Nanobody design against a PucR helix-turn-helix protein

The target was the PucR C-terminal helix-turn-helix domain-containing protein from unclassified Kurthia.

Target sequence, possibly a single domain of the protein: MRLCVTFFIKTYEEAENTLHYMQMRKQIGVLYYEKLGVNQLFMKQDPEAITQFLTQTLAPLQTPRAQASELEETLRSYIYHSRSITKTAAALHIHQNTLYHRLTKIEELVQMNLNDWNDYLALSLAFHLQQFE

Starting nanobody, numbered sequentially rather than by an antibody scheme: QVQLQESGGGLVQAGGSLRLSCTASGRTNSLGAMGWFRQAPGKDREFVAAIDLNDGSTDNAGSVKGRFTISRDNAKNTVYLQMNSLKPEDTAVYYCAALRFGPSPDSSVYNYWGQGTQVTVSS

Predicted complex (target, then binder):
Amino acid sequence: MRLCVTFFIKTYEEAENTLHYMQMRKQIGVLYYEKLGVNQLFMKQDPEAITQFLTQTLAPLQTPRAQASELEETLRSYIYHSRSITKTAAALHIHQNTLYHRLTKIEELVQMNLNDWNDYLALSLAFHLQQFE
Amino acid sequence: QVQLQESGGGLVQAGGSLRLSCTASGRTNSLGAMGWFRQAPGKDREFVAAIDLNDGSTDNAGSVKGRFTISRDNAKNTVYLQMNSLKPEDTAVYYCAALRFGPSPDSSVYNYWGQGTQVTVSS
């Protein structure tokens, strides 16, 4: 009896997480749980834990001063374009020198090294998870 | 907090070759690009070549394209400038430079500079 209850609870939880993912991405049709890739790791997390991670990681860029300089959008674009100065500056419609100054300020505010694998991964995950909030 | 040390400069006849080296020490994990600039007597410092340390892509000034090649040895935090088909116009002090983000031909964005190495090309 306990095994059956545990199985149904886990299966129901997985179905709920998959449905939530499909709704967030506006997908129609069948999506199997095992096809979610890295999202399987985060769909079981407490939503408050995800929010706390996002807040701790991105809050330094969400102050009024940082928002006036568009620093969060700048970092998002930089990560999206694989740390390409040329593509990022073009996408933001700014001069490359402006981009260098913003990136310097971003690193100072987040206290991270954009060339460090762990810091880059944390920022990349933060922007990935942010789209599901 | 990054120190750059150049080596490999010297005197060479026109048509000859030299290989410059630049070794970074200190907090090298903060670097996103390394490159070379040069300054001839009486002239402004000019861009020569740079390499993106994240993806390995390179960029060369038009005046040296096809003759100079920048490369990196990841095991030693060292970049190289292979200079072939040297001309008297290449005579200059060559400076290694590094910065925290992707490469640029604009010297003003580079955070760290070496002391320079003299390259003299005789006719």
């Amino acid at each position: 009896m306990r095994l059956c209850v545990t199985f149904f609870i886990k299966t129901y939880e997985e179905a709920e997480n998959t449905l939530h993912y499909m709704q967030m991405r506006k997908q129609i049709g069948v999506l199997y749980y095992e096809k979610l890739g890295v999202n399987q790791l985060f769909m079981k997390q407490d939503p408050e834990a995800i929010t706390q991670f996002l807040t701790q990681t991105l809050a330094p860029l969400q102050t009024p001063r940082a928002q006036a300089s568009e620093l969060e959008e700048t970092l998002r674009s930089y990560i999206y374009h694989s740390r390409s100065i040329t593509k990022t500056a073009a996408a933001l419609h700014i001069h490359q020198n402006t981009l260098y100054h913003r990136l310097t300020k971003i690193e100072e505010l987040v206290q991270m090294n954009l060339n460090d694998w762990n810091d880059y991964l944390a920022l990349s995950l933060a922007f990935h998870l942010q789209q599901f909030e | 907090q990054v120190q750059l040390q150049e080596s490999g400069g010297g005197l060479v006849q026109a048509g000859g070759s030299l290989r410059l080296s630049c070794t970074a020490s200190g907090r090298t994990n903060s670097l996103g690009a390394m490159g070379w600039f040069r300054q001839a007597p009486g002239k402004d410092r000019e861009f020569v070549a740079a390499i993106d340390l994240n993806d390995g892509s390179t960029d060369n000034a038009g005046s040296v394209k096809g003759r100079f090649t920048i490369s990196r040895d990841n095991a030693k935090n060292t970049v190289y400038l292979q200079m072939n088909s040297l001309k008297p116009e290449d005579t200059a002090v060559y400076y290694c430079a590094a910065l925290r983000f992707g490469p640029s031909p604009d010297s003003s964005v580079y955070n760290y500079w070496g002391q320079g190495t003299q390259v003299t090309v005789s006719s």

All structures and binding effects described here were computed, not measured.

The first mutant changed F to L at position 101 and S to Y at position 104, both in the binder's CDR3. Its predicted grip on the target was far looser than before. Binder F101 had rested against target Y100, L103, T104 and E107, and binder S104 against target Y100. The mutant could not be placed reliably, so a lost ring and a crowded neighbor were both possible explanations.

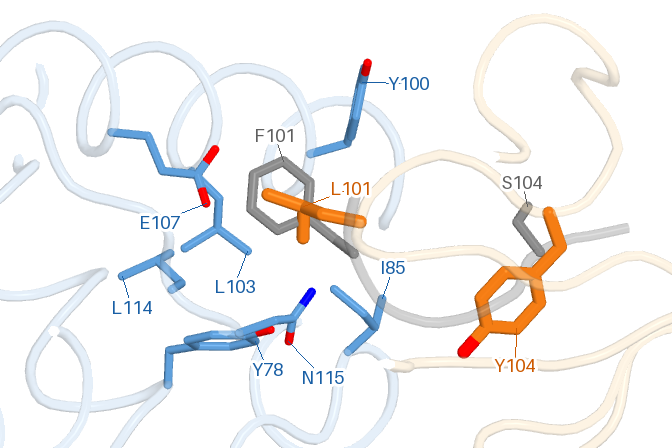
The edits F to L at 101 and S to Y at 104, with old side chains gray, new ones orange and target residues, including Y100, L103 and E107, blue. Each close-up shows one of several predicted models, with close polar atoms joined by dashes; the discussion ignores those that don't recur across predictions.

Changing L to G at position 31 in CDR1 and N to S at position 54 in CDR2 gave a mutant likely to bind much less avidly than the starting design. Binder L31 had only grazed target N115, while N54 had hydrogen-bonded to it and leaned on target R83. No dependable pose emerged. Serine may have been too short for that bond, or glycine may have loosened CDR1.

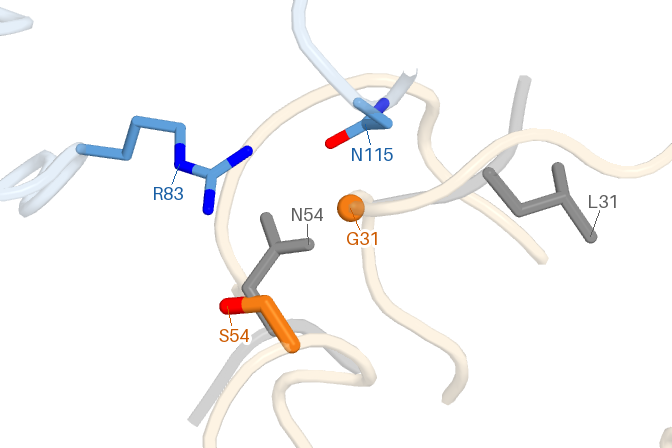
L to G at 31 and N to S at 54, overlaid on the earlier pose beside target R83 and N115.

For L to Y at position 31 with N to W at position 54, predicted binding was higher. Binder Y31 still only brushed target N115, and W54 kept the contact with target R83 but gave up the hydrogen bond. Binder N29 replaced S30 as a backbone partner of target N115, and binder R100 gained a hydrogen bond to target N113. The benefit may have come from this rearrangement, though neither edit could be credited alone. Both were carried forward in the best design so far.

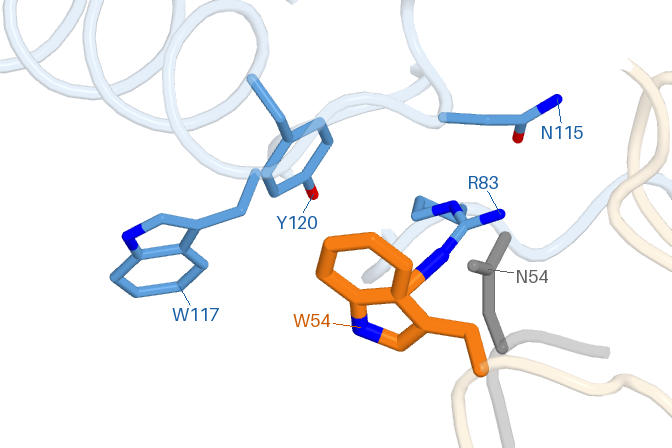
N to W at 54, with target R83, N115, W117 and Y120.

With N to A at position 29 in CDR1 and F to M at position 101, the modelled grip was much looser. Binder N29 had made backbone hydrogen bonds to target N113 and N115, and F101 had lain against target Y100, L103, E107 and L114. The edits disturbed two parts of the interface at once, and no trustworthy pose was found.

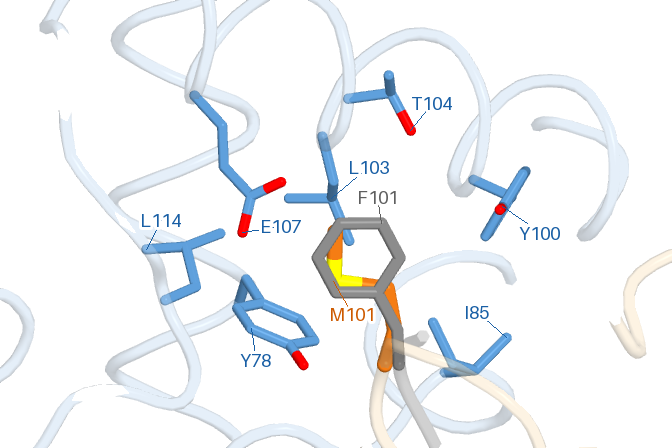
F to M at 101, with target Y100, L103, E107 and L114.

The mutant with D to R at position 106 and S to A at position 108, both in CDR3, was expected to bind far less avidly than the best design so far. Binder D106 had hydrogen-bonded to target N97, whereas arginine found no stable partner, and position 108 had none before or after. Binder N29 also lost target N115, and L99 lost target Y100. New CDR3 contacts with target Y78 and R83 apparently could not compensate.

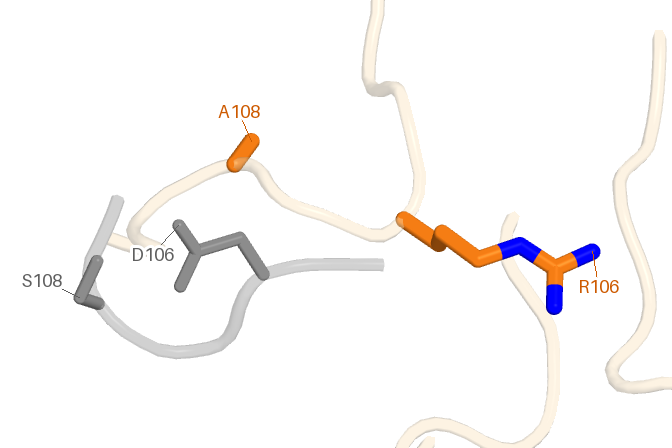
D to R at 106 and S to A at 108, with the old binder overlaid on the new pose and no target residue near enough to draw.

For R to Y at position 100 in CDR3 with D to S at position 106, computed binding was far lower. Binder R100 had formed a salt bridge with target E107, a hydrogen bond to N113 and a backbone bond to N115, while binder D106 had held target N97. The mutant had no reliable pose, plausibly because polar anchors on both sides of the loop changed together.

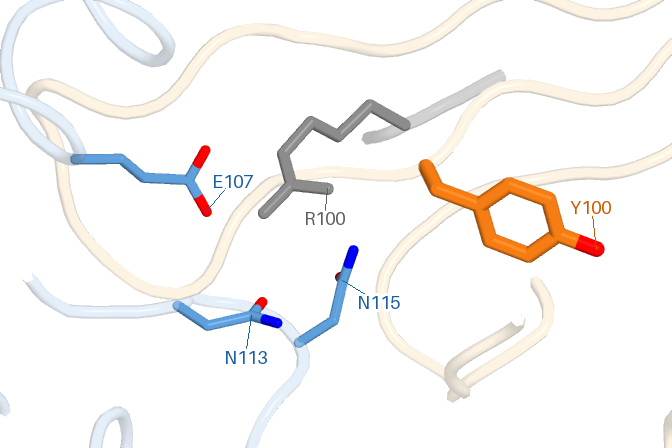
R to Y at 100, overlaid on the earlier pose beside target E107, N113 and N115.

Changing Y to T at position 31 and G to W at position 102 in CDR3 loosened the predicted grip greatly. Binder Y31 had made little contact, but the backbone of G102 had hydrogen-bonded to target Y100. The mutant could not be positioned with any certainty. A bulky indole may not have fitted there, although the threonine could also have contributed.

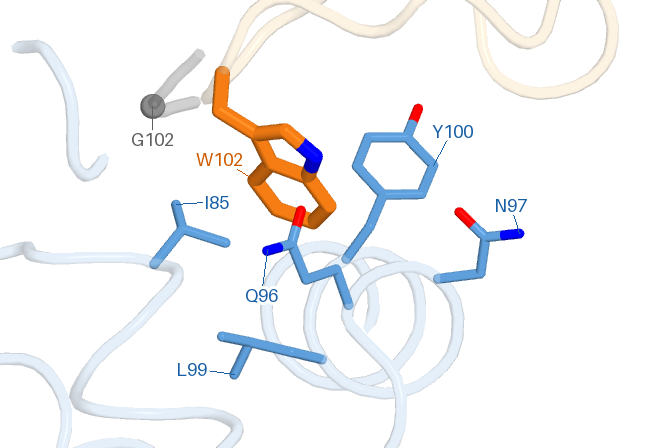
G to W at 102, with target I85, Q96, N97 and Y100.

The mutant with R to L at position 100 and F to L at position 101 was likely to bind much less avidly than the best design so far. Leucine could neither reproduce the arginine's side-chain bonds to target E107 and N113 nor offer the phenylalanine's flat face to target Y100 and L103. Either loss might have explained the absence of a credible pose.

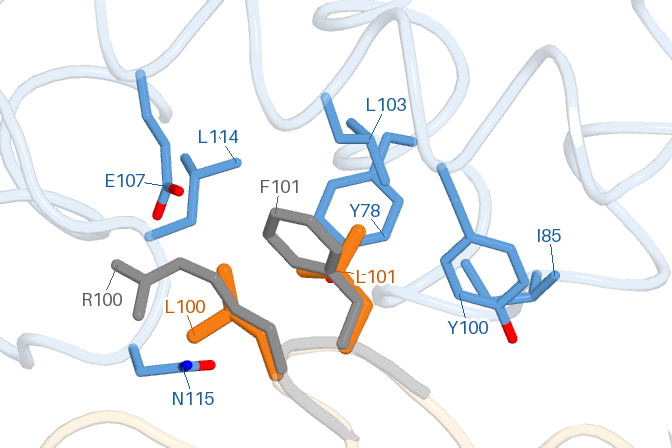
R to L at 100 and F to L at 101, overlaid on the earlier pose near target Y100, L103, E107 and N115.

For L to R at position 99 in CDR3 with R to G at position 100, predicted binding fell sharply. Binder L99 had supplied a nonpolar contact with target Y100. The edits put a charge there and removed the side chain that reached target E107 and N113. No dependable pose remained to show which mattered more.

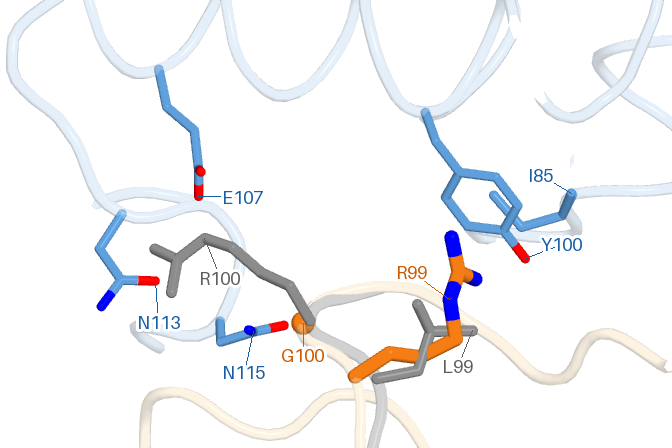
L to R at 99 and R to G at 100, overlaid on the earlier pose near target Y100, E107 and N113.

The single edit S to I at position 30 in CDR1 made the modelled grip far looser. Serine had just brushed target N115, and isoleucine did little more against N113 and N115. However, binder N29 lost its hold on target N115, and R100 lost its bond to target N113. Despite new contacts from binder W54 and V109, a branched hydrophobic side chain seemed to unsettle the bonding along this polar target loop.

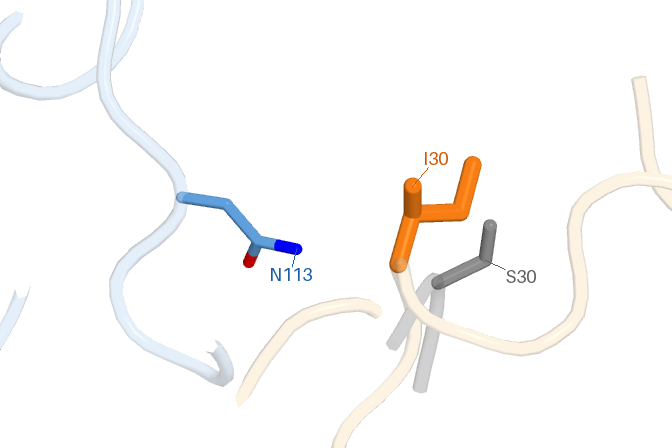
S to I at 30, with target N113.

On its own, F to M at position 101 was expected to give much less avid binding than the best design so far. The ring had sat among target Y100, L103, E107 and L114, and with methionine no convincing pose was found. This suggested that the patch needed a rigid aromatic shape as well as hydrophobicity. The edit was also enough to account for the earlier result with alanine at position 29.

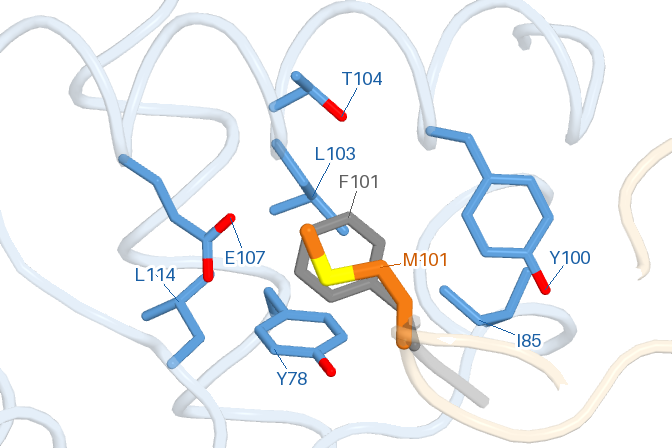
F to M at 101, with target Y100, L103, T104, E107 and L114.

For Y to F at position 31 with V to Y at position 109 in CDR3, computed binding was lower. Binder F31 grazed target N115 as tyrosine had, and Y109 added contact with target N97 to the valine's contact with Y100. But binder D106 lost its hydrogen bond to target N97, and N29 let go of target N115. The larger ring may have displaced a useful polar contact.

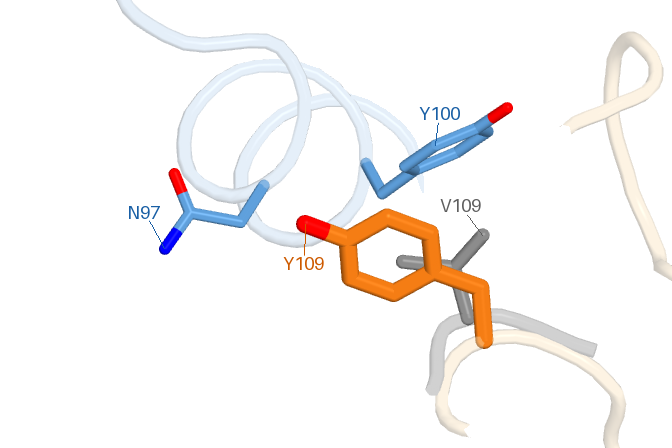
V to Y at 109, with target N97 and Y100.

With R to Y at position 100 and G to Y at position 102, the predicted grip was far looser. The original binder residues had bonded to target E107, N113, N115 and Y100. The mutant had no reliable pose, perhaps because extra rings on either side of binder F101 crowded the interface.

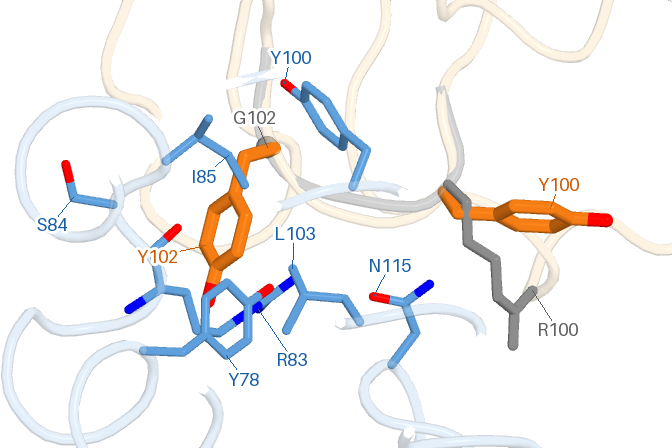
R to Y at 100 and G to Y at 102, overlaid on the earlier pose near target R83, I85, Y100 and N115.

The mutant with S to K at position 104 and V to I at position 109 was likely to bind far less avidly than the best design so far. Both original binder residues had lain against target Y100, and the mutant could not be placed dependably. As both replacements were larger, space around that tyrosine may have been limited.

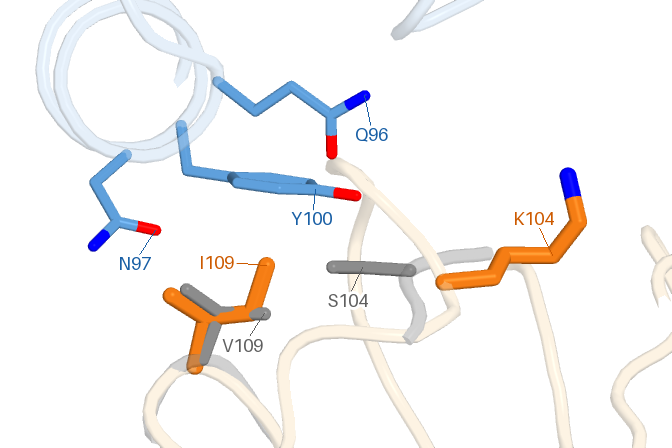
S to K at 104 and V to I at 109, overlaid on the earlier pose beside target Q96, N97 and Y100.

For R to N at position 100 with G to E at position 102, predicted binding was higher. Binder N100 replaced the salt bridge with hydrogen bonds to target E107 and N115. Binder E102 kept the backbone bond to target Y100 and reached target I85, lying against it and hydrogen-bonding to its backbone. A slender polar side chain thus seemed to suit position 102, though the edits were not tested separately.

The pose also shifted. Binder R27 paired with target D116 and binder Y31 engaged target R83, while N29 lost its backbone bonds and W54 left target R83. This mutant became the best design so far.

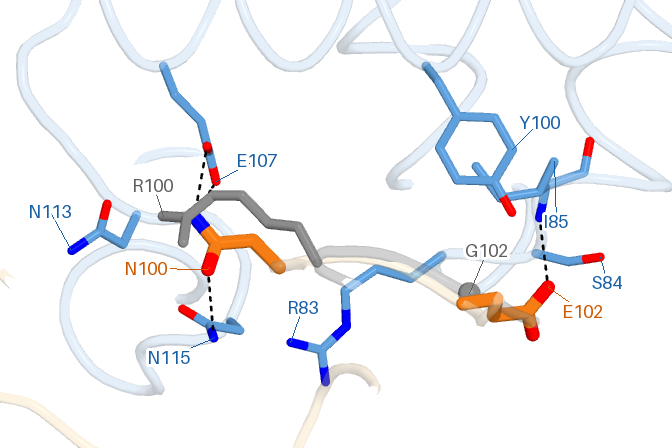
R to N at 100 and G to E at 102, with target I85, Y100, E107 and N115.

Reverting W to N at position 54 tightened the modelled grip. In the shifted pose the tryptophan had no stable partner, whereas asparagine hydrogen-bonded to target N115, which probably explained the gain. Binder S30 and N100 picked up target N113, and V109 picked up target N97, although the bonds from binder R27 to target D116 and from Y31 to target R83 disappeared. The edit was kept.

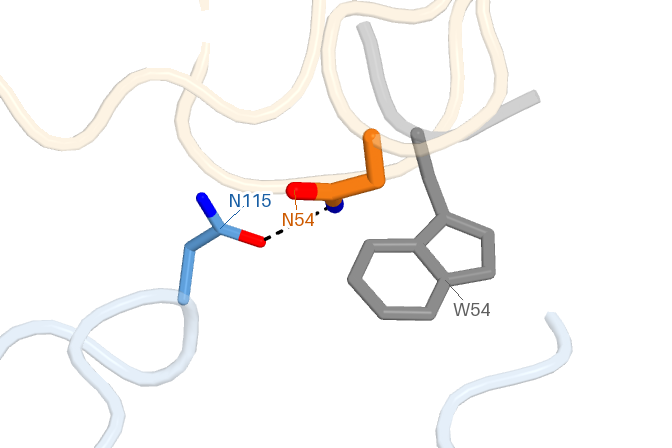
W to N at 54, with target N115.

The mutant with S to I at position 108 and V to S at position 109 was expected to bind much less avidly than the best design so far. Binder S108 had only skimmed target N97 and H101, while V109 had rested on N97 and Y100. No credible pose emerged. Lost nonpolar contact at 109 and added bulk at 108 were both plausible causes.

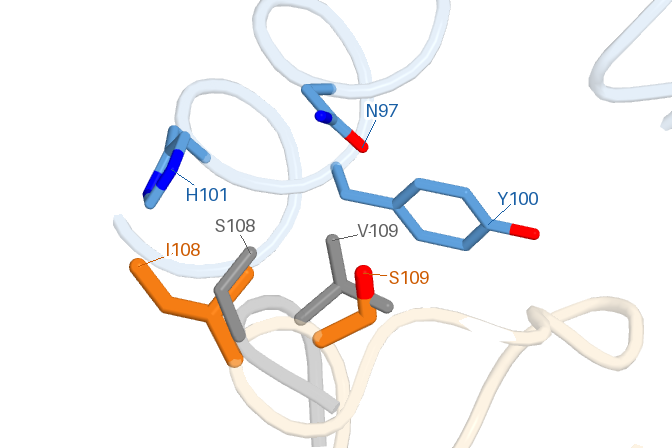
S to I at 108 and V to S at 109, with target N97, Y100 and H101.

The best design overall was the one with asparagine restored at position 54. It differed from the start by L to Y at 31, R to N at 100 and G to E at 102, and was predicted to bind far better, with a confidently modelled interface.

Final sequence: QVQLQESGGGLVQAGGSLRLSCTASGRTNSYGAMGWFRQAPGKDREFVAAIDLNDGSTDNAGSVKGRFTISRDNAKNTVYLQMNSLKPEDTAVYYCAALNFEPSPDSSVYNYWGQGTQVTVSS

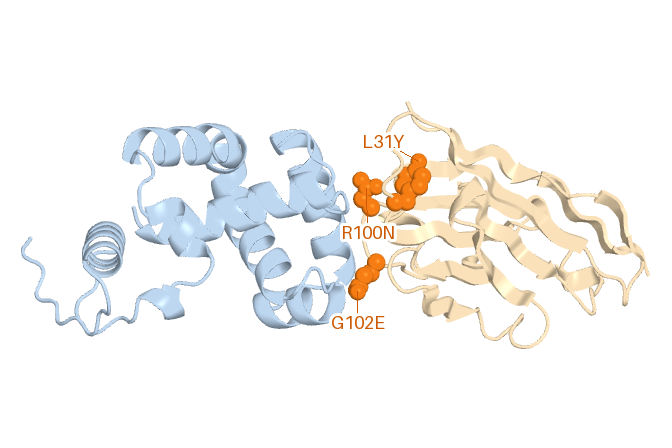
The final complex, with the target pale blue, the binder pale orange and side chains that differ from the start as orange spheres.

Taken together, the predictions favored a CDR3 fitted closely around target Y100. Its core was binder F101, set against target Y100, L103, T104, E107 and L114, where even methionine alone was a poor substitute. Nonpolar L99 and V109 and small S104 flanked the target tyrosine, and the backbones of binder E102 and P103 bonded to it.

Around that core, the predictions favored polar side chains: binder N100 for target E107, E102 for the backbone of target I85, D106 for target N97 and N111 for target T104. A salt bridge to E107 was not required. The target loop around N113 and N115 was best met by the backbone of binder S30 and Y31 and, in the final pose, by asparagine at 54.

The clearest things to avoid were losing the ring at binder position 101 and placing isoleucine at 30. Aromatics at 100, 102 or 109, larger residues at 104 and replacement of D106 were also disfavored in the predictions, but only in paired edits, so those cautions were less certain.